# Fitting a nanobody to adenosylcobinamide kinase

A tyrosine on a helix of *Leptospira* adenosylcobinamide kinase offers a binder both an aromatic face and a hydroxyl group. It belongs to a site that mixes nonpolar patches with acidic and basic side chains, and the binder here is a nanobody. The structures and binding outcomes are all computed estimates, and none has been measured.

Target sequence: MARMIFISGGCRSGKSKFALEQAGKEEGEKIFLATCPNIDEEMNSRIERHKQERKGWRTIEEEIELSQIFSDLPPGSVIILDCLSLWINNLMYRSSGSLTQDEVQALSLNLANSIQASNAKSVFIVTNEVGMGLVPENREGRTFRDLLGICNQAIALSSQEAYFLVSGLSISLKPKPENAI

Starting nanobody: QVQLVESGGGSVQAGGSLRLSCAASGRSIERLAVAWFRQAPGKERENVAVISAGGFQTYYAESVKGRFTISRDNAKNTVYLQMNSLKPEDTAVYYCAAMGRYEGGEALEEDIDYWGQGTQVTVSS

Structure prediction before any mutation:
Amino acid sequence: MARMIFISGGCRSGKSKFALEQAGKEEGEKIFLATCPNIDEEMNSRIERHKQERKGWRTIEEEIELSQIFSDLPPGSVIILDCLSLWINNLMYRSSGSLTQDEVQALSLNLANSIQASNAKSVFIVTNEVGMGLVPENREGRTFRDLLGICNQAIALSSQEAYFLVSGLSISLKPKPENAI
Amino acid sequence: QVQLVESGGGSVQAGGSLRLSCAASGRSIERLAVAWFRQAPGKERENVAVISAGGFQTYYAESVKGRFTISRDNAKNTVYLQMNSLKPEDTAVYYCAAMGRYEGGEALEEDIDYWGQGTQVTVSS
């Protein structure tokens, strides 16, 4: 059963760097599962993925059908899923804004089940924290915030470890950190 | 390759309105987040608004919140910035910018994949 590690934080929190560092410490085939659309070789995101491929990471690009990816992974592989925030945005885009909370809940639980049932050893799941910010003024922004929140809660609940990144520093949310003396 | 061309700049008196357009060519930008930046004389370039790939997230700098509205029309491969209640301090060159990875909040120049050449906005008192 694959171990799930949930990594959340705001913009510029260091969450992607943290995921790379933690996954890099593990043995196994390294796979970067990217949800960001790839439309040009010169994009910063594509350039960064090329750098990781030179370091031995294989990239799989999938914007929508994440659960299907986990059905055919190499045994013992180490996966970074980057990221749930873009996944939810892609789903909303595909649905022309009609995506419901119940649908996101079901998709998120299906994703968690697919990860746990996969041949992967560890899956590091990166996402954006949206519940601590200002409430968006428009309906579409409020909907995105709510849908991503539902997804994050479902995935975090299913995860064995959870970290919150702030200013490049990590806080362990699950398991609870030991008190310093 | 994506090419971004801004238009709609010009001169207006304080309190007036302008609508900037950012037309993309080469490829569709429907899958890209698009930002507007501005650079006033003697100042660093700053992000004033962002709209996500599906239009489901927006960001506005505090200095323009409530006065500026960013929107997109993917059928026309175009993003707009509606600027109302313009002030002399809004005088700047306005740049359209696009990025493939956007997680919300303020856009930074280091995250931008494509830049337009800019259009001048001048607000006289």

Numbering is sequential along each chain and follows no antibody scheme. Every mutation is in the binder, and each mutant is compared with the running best, initially the starting design.

## The binding loops and nearby framework

For R31K/G54N/Y114W, the prediction is greatly reduced binding. Binder Arg31, in CDR1, lies against target Pro37, Ile39 and Tyr93 and forms a salt bridge with Glu63. Gly54 in CDR2 grazes target Tyr93, while framework Tyr114 contacts target Met43 and hydrogen-bonds to Asp40. Lysine lacks arginine's flat guanidinium, asparagine restricts the backbone more than glycine, and tryptophan has no hydroxyl. Any of these could matter, but the mutant cannot be placed reliably on the target.

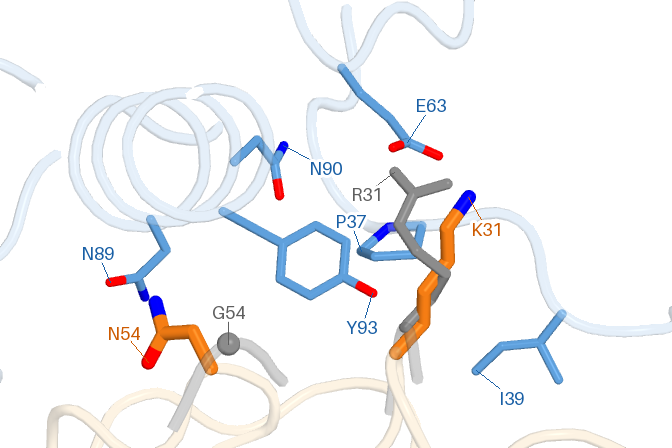
R31K/G54N near target Pro37, Glu63 and Tyr93, with old side chains gray, new ones orange and target residues blue. Dashes in these pictures mark polar contacts in a single prediction; the text counts only contacts that most of the models share.

The modeled complex suggests that Q57L loosens binding sharply. Gln57 in CDR2 rests against target Phe144. Leucine might seem a natural partner for that ring, yet no dependable arrangement emerges. The original contact alone does not explain the loss.

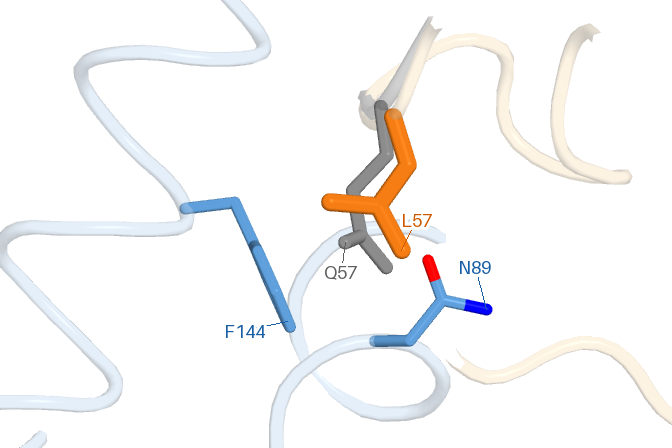
Q57L beside target Asn89 and Phe144.

Y102T pushes predicted binding downward. Tyr102 in CDR3 only brushes target Leu86, and the mutant's placement is uncertain. With so little direct contact to lose, the ring may instead help to shape its own loop.

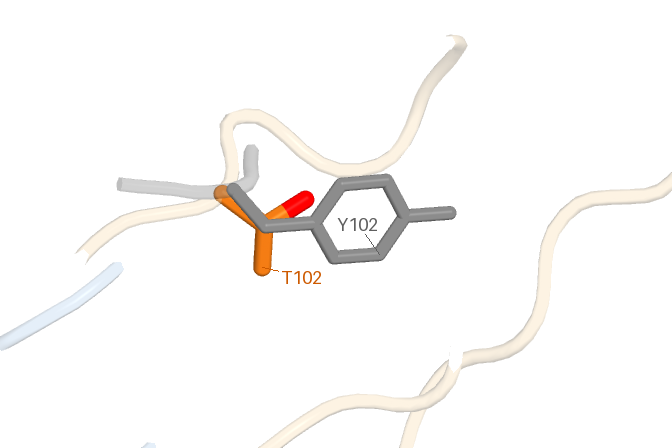
Y102T, with no target residue close enough to be drawn.

With L32F, the modeled association seems to deteriorate. Leu32 in CDR1 makes a nonpolar contact with target Ile39. Phenylalanine is also nonpolar, but its larger, rigid ring may fit poorly, although the mutant yields no trustworthy structure to confirm this.

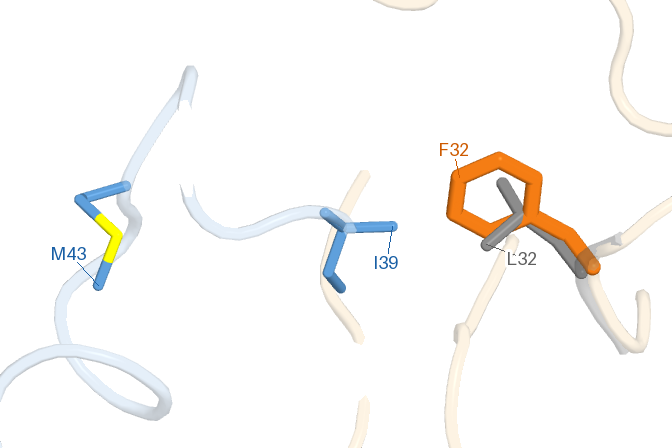
L32F beside target Ile39 and Met43.

For E30S, the prediction is reduced binding. Glu30 in CDR1 lies along target Tyr93 and hydrogen-bonds to it, whereas the mutant has no well-defined position on the target. Serine can form hydrogen bonds too, but is probably too short to do the same job.

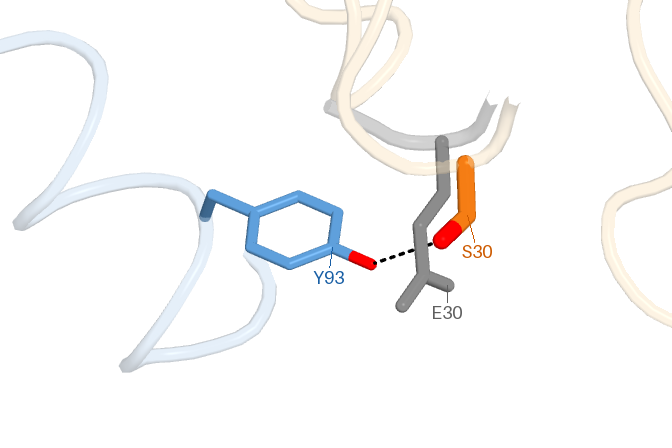
E30S beside target Tyr93.

## CDR2 and CDR3 along the target's helices and strands

The modeled complex suggests that G104L tightens binding. Gly104 in CDR3 scarcely reaches target Cys11, whereas leucine settles against both Cys11 and Asn128. Neighboring binder Glu103 gains contact with target Cys83 and Leu86, and now hydrogen-bonds to Asn128 through its side chain instead of its backbone. Binder Tyr114 loses its packing against target Met43. Leucine plausibly fills space that glycine leaves empty, and this mutant becomes the running best.

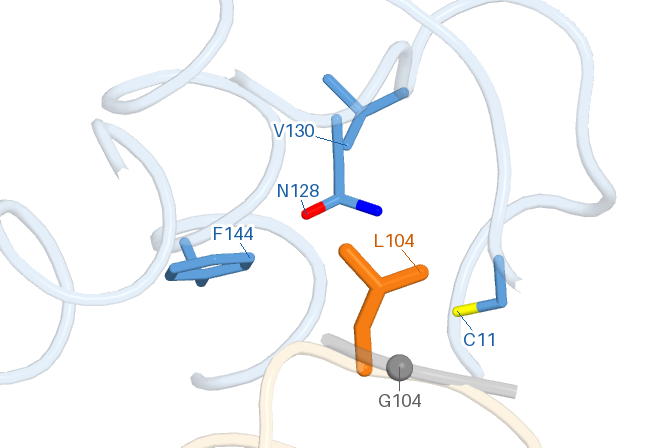
G104L among target Cys11, Asn128, Val130 and Phe144.

F56V pushes predicted binding steeply downward. Phe56 in CDR2 nestles among target Met92, Tyr93, Gly97 and Glu140, and its backbone hydrogen-bonds to that of Gly141. The mutant has no convincing bound arrangement. A short, branched valine probably cannot cover the surface that the ring spans.

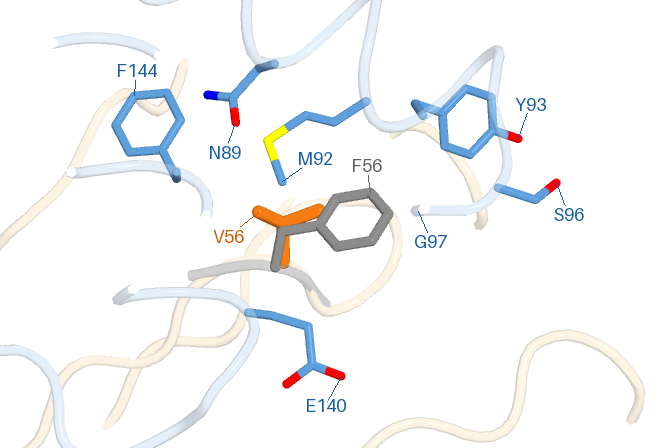
F56V among target Met92, Tyr93, Gly97 and Glu140.

With A53Y/R101Y/I112V, the modeled association seems to improve. Ala53 in CDR2 has no lasting target contact, but tyrosine reaches target Pro37, Asn90 and Tyr93. It also hydrogen-bonds to Asn90 and, through its backbone, to target Asn89.

In CDR3, replacing Arg101 with tyrosine gives up a salt bridge to target Asp82, keeps contact with Cys36 and Leu86, and adds Arg46. Binder Val112 lightly touches target Ser45, where isoleucine has no consistent partner. Binder Asp111 gains a salt bridge to target Arg46 and binder Asp113 gains hydrogen bonds to Ser45, while binder Glu103 loses packing against target Asn128. The new contacts plausibly outweigh the lost ones, but no single mutation can take the credit. All three are carried forward.

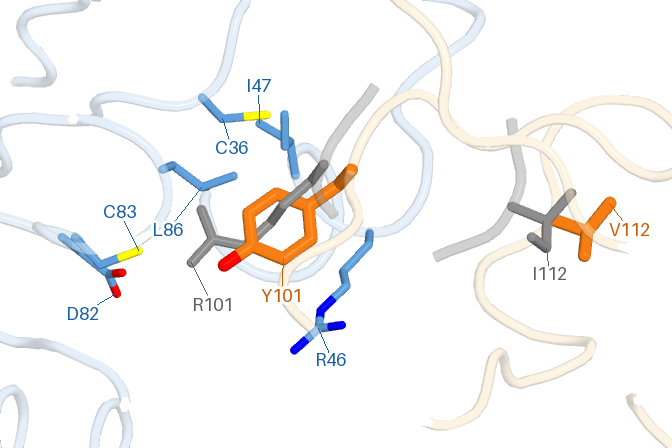
R101Y/I112V with target Cys36, Arg46, Asp82 and Leu86.

## CDR2 at target Asn89, Asn90 and Tyr93

For S52N, the prediction is essentially unchanged binding. Ser52 in CDR2 skims target Asn89, and asparagine adds only a glancing contact with Leu86. Binder Tyr101 trades target Leu86 for His50, while binder Glu103 and Asp111 lose salt bridges to target Lys15 and Arg49, respectively. These shifts do not clearly explain the neutral outcome. The running best keeps serine.

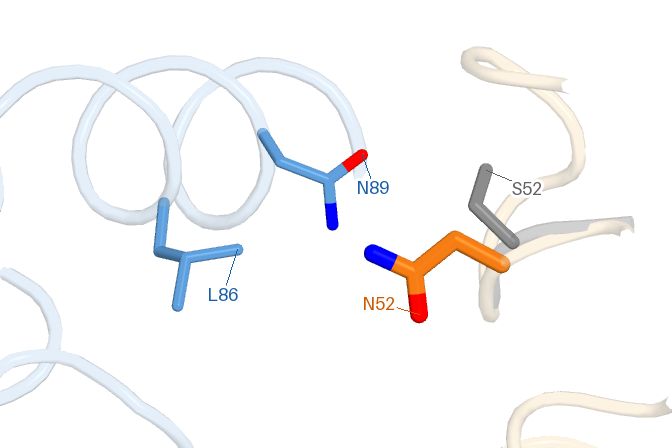
S52N beside target Leu86 and Asn89.

The modeled complex suggests that Y53L/G100M/V112T loosens binding severely. Binder Tyr53 loses the ring and hydroxyl with which it engages the region around target Asn90. In CDR3, methionine adds bulk where Gly100 passes close to target Cys36, Pro37, Met43 and Asn44, and threonine puts a hydroxyl at a position near target Ser45. The mutant's placement is unresolved, and it cannot by itself separate these effects.

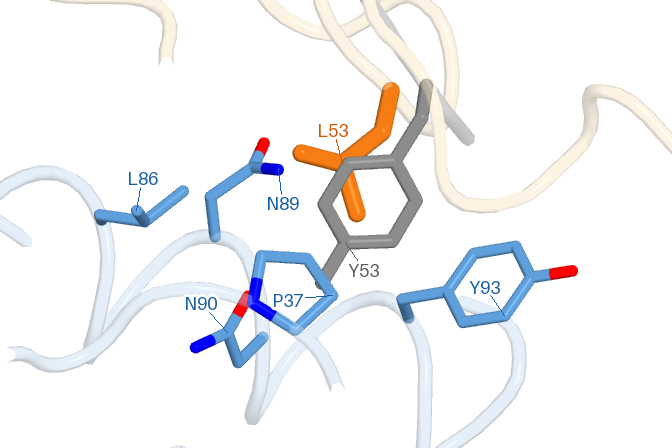
Y53L among target Pro37, Leu86, Asn89, Asn90 and Tyr93.

Y53P pushes predicted binding far downward. No reliable complex remains to replace the contacts of binder Tyr53 with target Pro37, Asn90 and Tyr93. Proline lacks the aromatic ring and also constrains the main chain, which may disturb the backbone hydrogen bond to target Asn89.

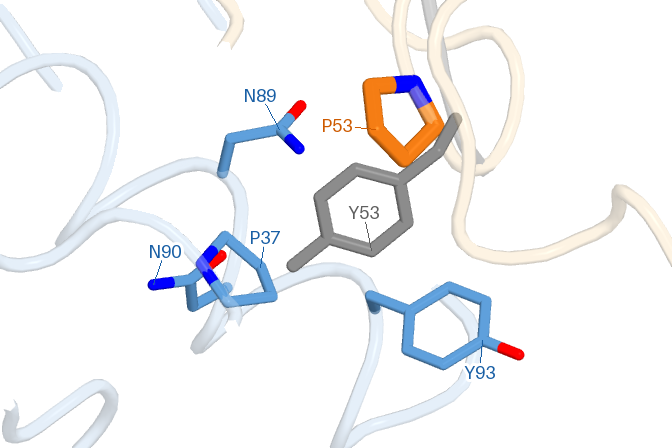
Y53P among target Pro37, Asn89, Asn90 and Tyr93.

With Y53R, the modeled association seems to deteriorate badly. Arginine has reach and can donate hydrogen bonds, yet the mutant finds no settled position. A flexible, charged chain is apparently a poor substitute for a neutral ring beside target Pro37, Asn90 and Tyr93.

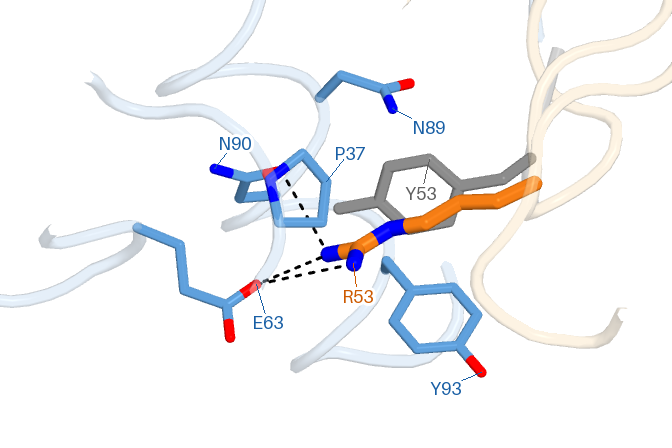
Y53R among target Pro37, Glu63, Asn90 and Tyr93.

For Y53L alone, the prediction is greatly reduced binding. Leucine still meets target Tyr93, but loses Pro37 and the hydrogen bonds to Asn89 and Asn90. Elsewhere, binder Leu104 gains contact with target Phe144, binder Arg31 leaves target Ile39, and binder Asp113 loses its bond to the side chain of target Ser45.

This mutation is enough to account for the loss with Y53L/G100M/V112T, though the other two need not be harmless. Together, leucine, proline and arginine suggest that the position benefits from tyrosine's combination of a broad ring and a polar tip.

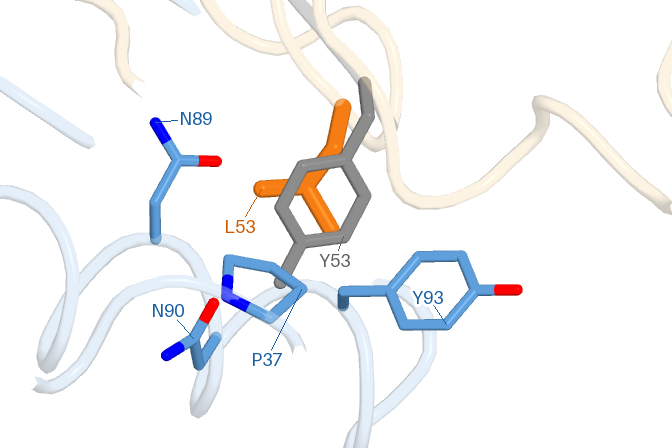
Y53L among target Pro37, Asn89, Asn90 and Tyr93.

## The surface around target Met43, Arg46 and Arg49

The modeled complex suggests that G100N loosens binding. Like Gly100, the new CDR3 asparagine makes only faint contacts, keeping target Cys36 and Pro37 and exchanging Met43 and Asn44 for Ile39 and Asp40. Farther along the loop, Asp111 loses its salt bridge to target Arg49, and binder Asp113 its hydrogen bonds to target Ser45. Glycine may permit a loop shape that keeps those partners aligned.

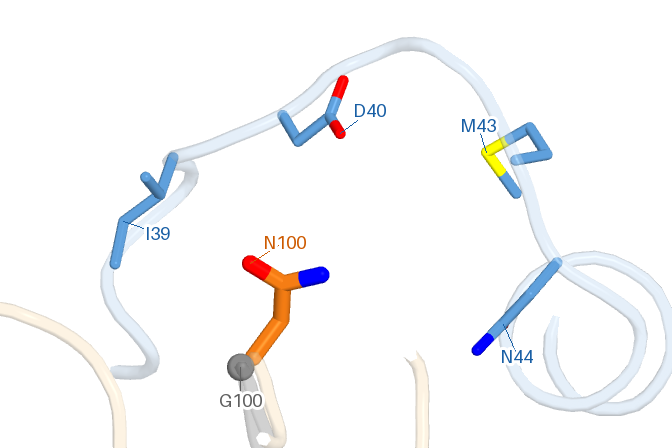
G100N near target Ile39, Asp40, Met43 and Asn44.

D111Y pushes predicted binding downward. Asp111 in CDR3 lies against target Arg46 and forms salt bridges with both Arg46 and Arg49. Tyrosine makes no persistent contact, and binder Asp113 loses its bond to the backbone of target Ser45. This basic patch appears to favor a carboxylate over a neutral ring.

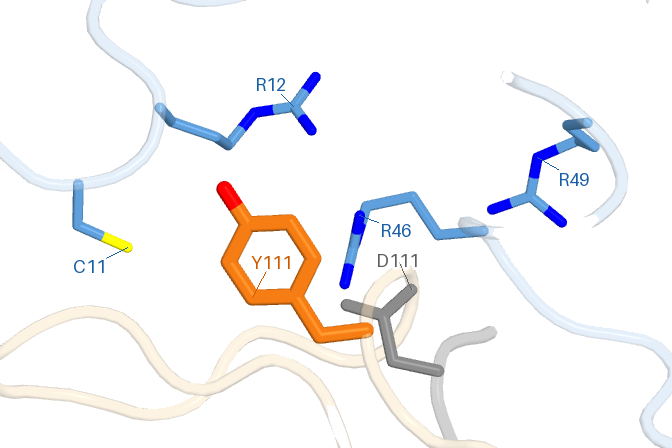
D111Y near target Arg12, Arg46 and Arg49.

With G55S/Y114I, the modeled association seems to improve. Gly55 in CDR2 grazes target Asn138 and Glu140, and serine grazes only Glu140. Framework Tyr114 is again in contact with target Met43 in the running best, and isoleucine preserves that nonpolar pairing. The contacts do not explain the gain or show which mutation supplies it. Both enter the running best.

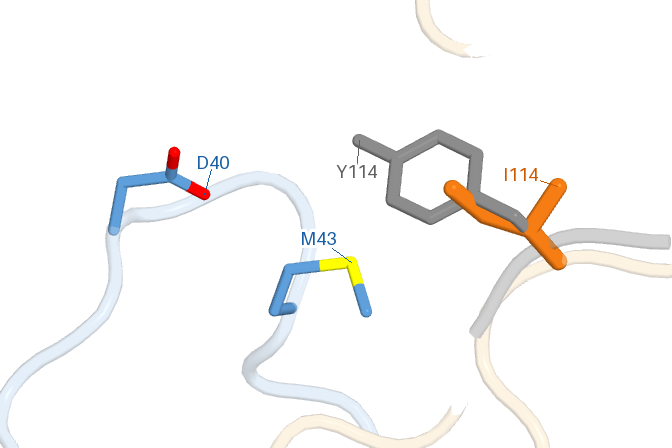
Y114I beside target Asp40 and Met43.

For L108D, the prediction is enhanced binding. Leu108 in CDR3 leans on target Arg12, whereas aspartate sits loosely near Arg12 and Arg49. It forms no salt bridge, but its negative charge may suit these basic surroundings. In CDR1, Arg27 gains a salt bridge to target Glu42, the Arg31 backbone hydrogen-bonds to target Asn38, and Leu32 comes to rest against that same asparagine. The mutation is kept.

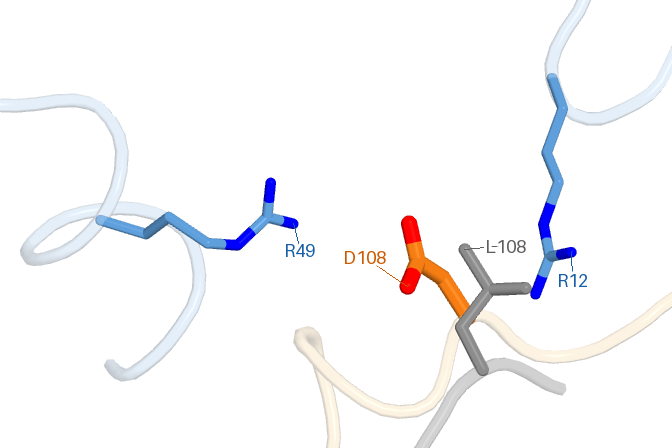
L108D near target Arg12 and Arg49.

## The whole interface

The best design overall carries A53Y/G55S/R101Y/G104L/L108D/I112V/Y114I. It is predicted to bind far better than the starting nanobody, and its interface is modeled with confidence.

Final nanobody: QVQLVESGGGSVQAGGSLRLSCAASGRSIERLAVAWFRQAPGKERENVAVISYGSFQTYYAESVKGRFTISRDNAKNTVYLQMNSLKPEDTAVYYCAAMGYYELGEADEEDVDIWGQGTQVTVSS

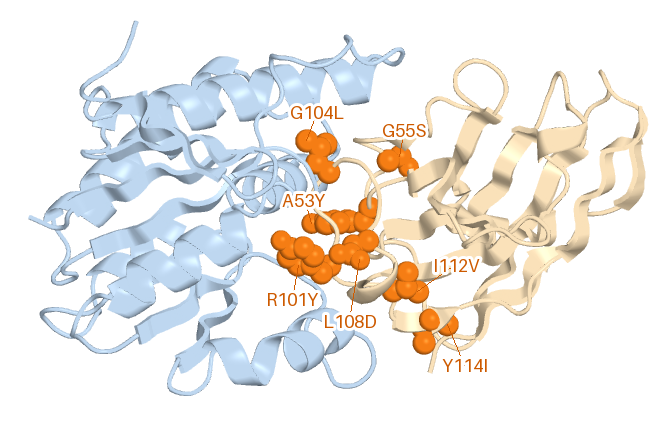
The final complex, with the target pale blue, the binder pale orange and the side chains that differ from the start as orange spheres.

Around target Tyr93, the predictions favor aromatic side chains in CDR2: Tyr53 for packing and hydrogen bonding, and Phe56 for broad surface contact. They also favor keeping binder Glu30 at that tyrosine, Gln57 against target Phe144, and leucine at binder position 32. Binder Arg31 remains paired with target Glu63, although it is never varied alone.

In CDR3, the predictions favor a nonpolar Leu104 beside target Asn128, and acidic Asp108 and Asp111 toward the target's arginines. Binder Glu103 and Asp113 add polar contacts with target Lys15 and Ser45, respectively. Binder Ser55, Tyr101, Val112 and Ile114 are supported only as parts of combinations.

The changes to avoid, by these predictions, are replacing the rings at binder positions 53, 56 and 102 with nonaromatic side chains, shortening Glu30, putting leucine at 57, enlarging Leu32 or Gly100, and removing the charge of Asp111.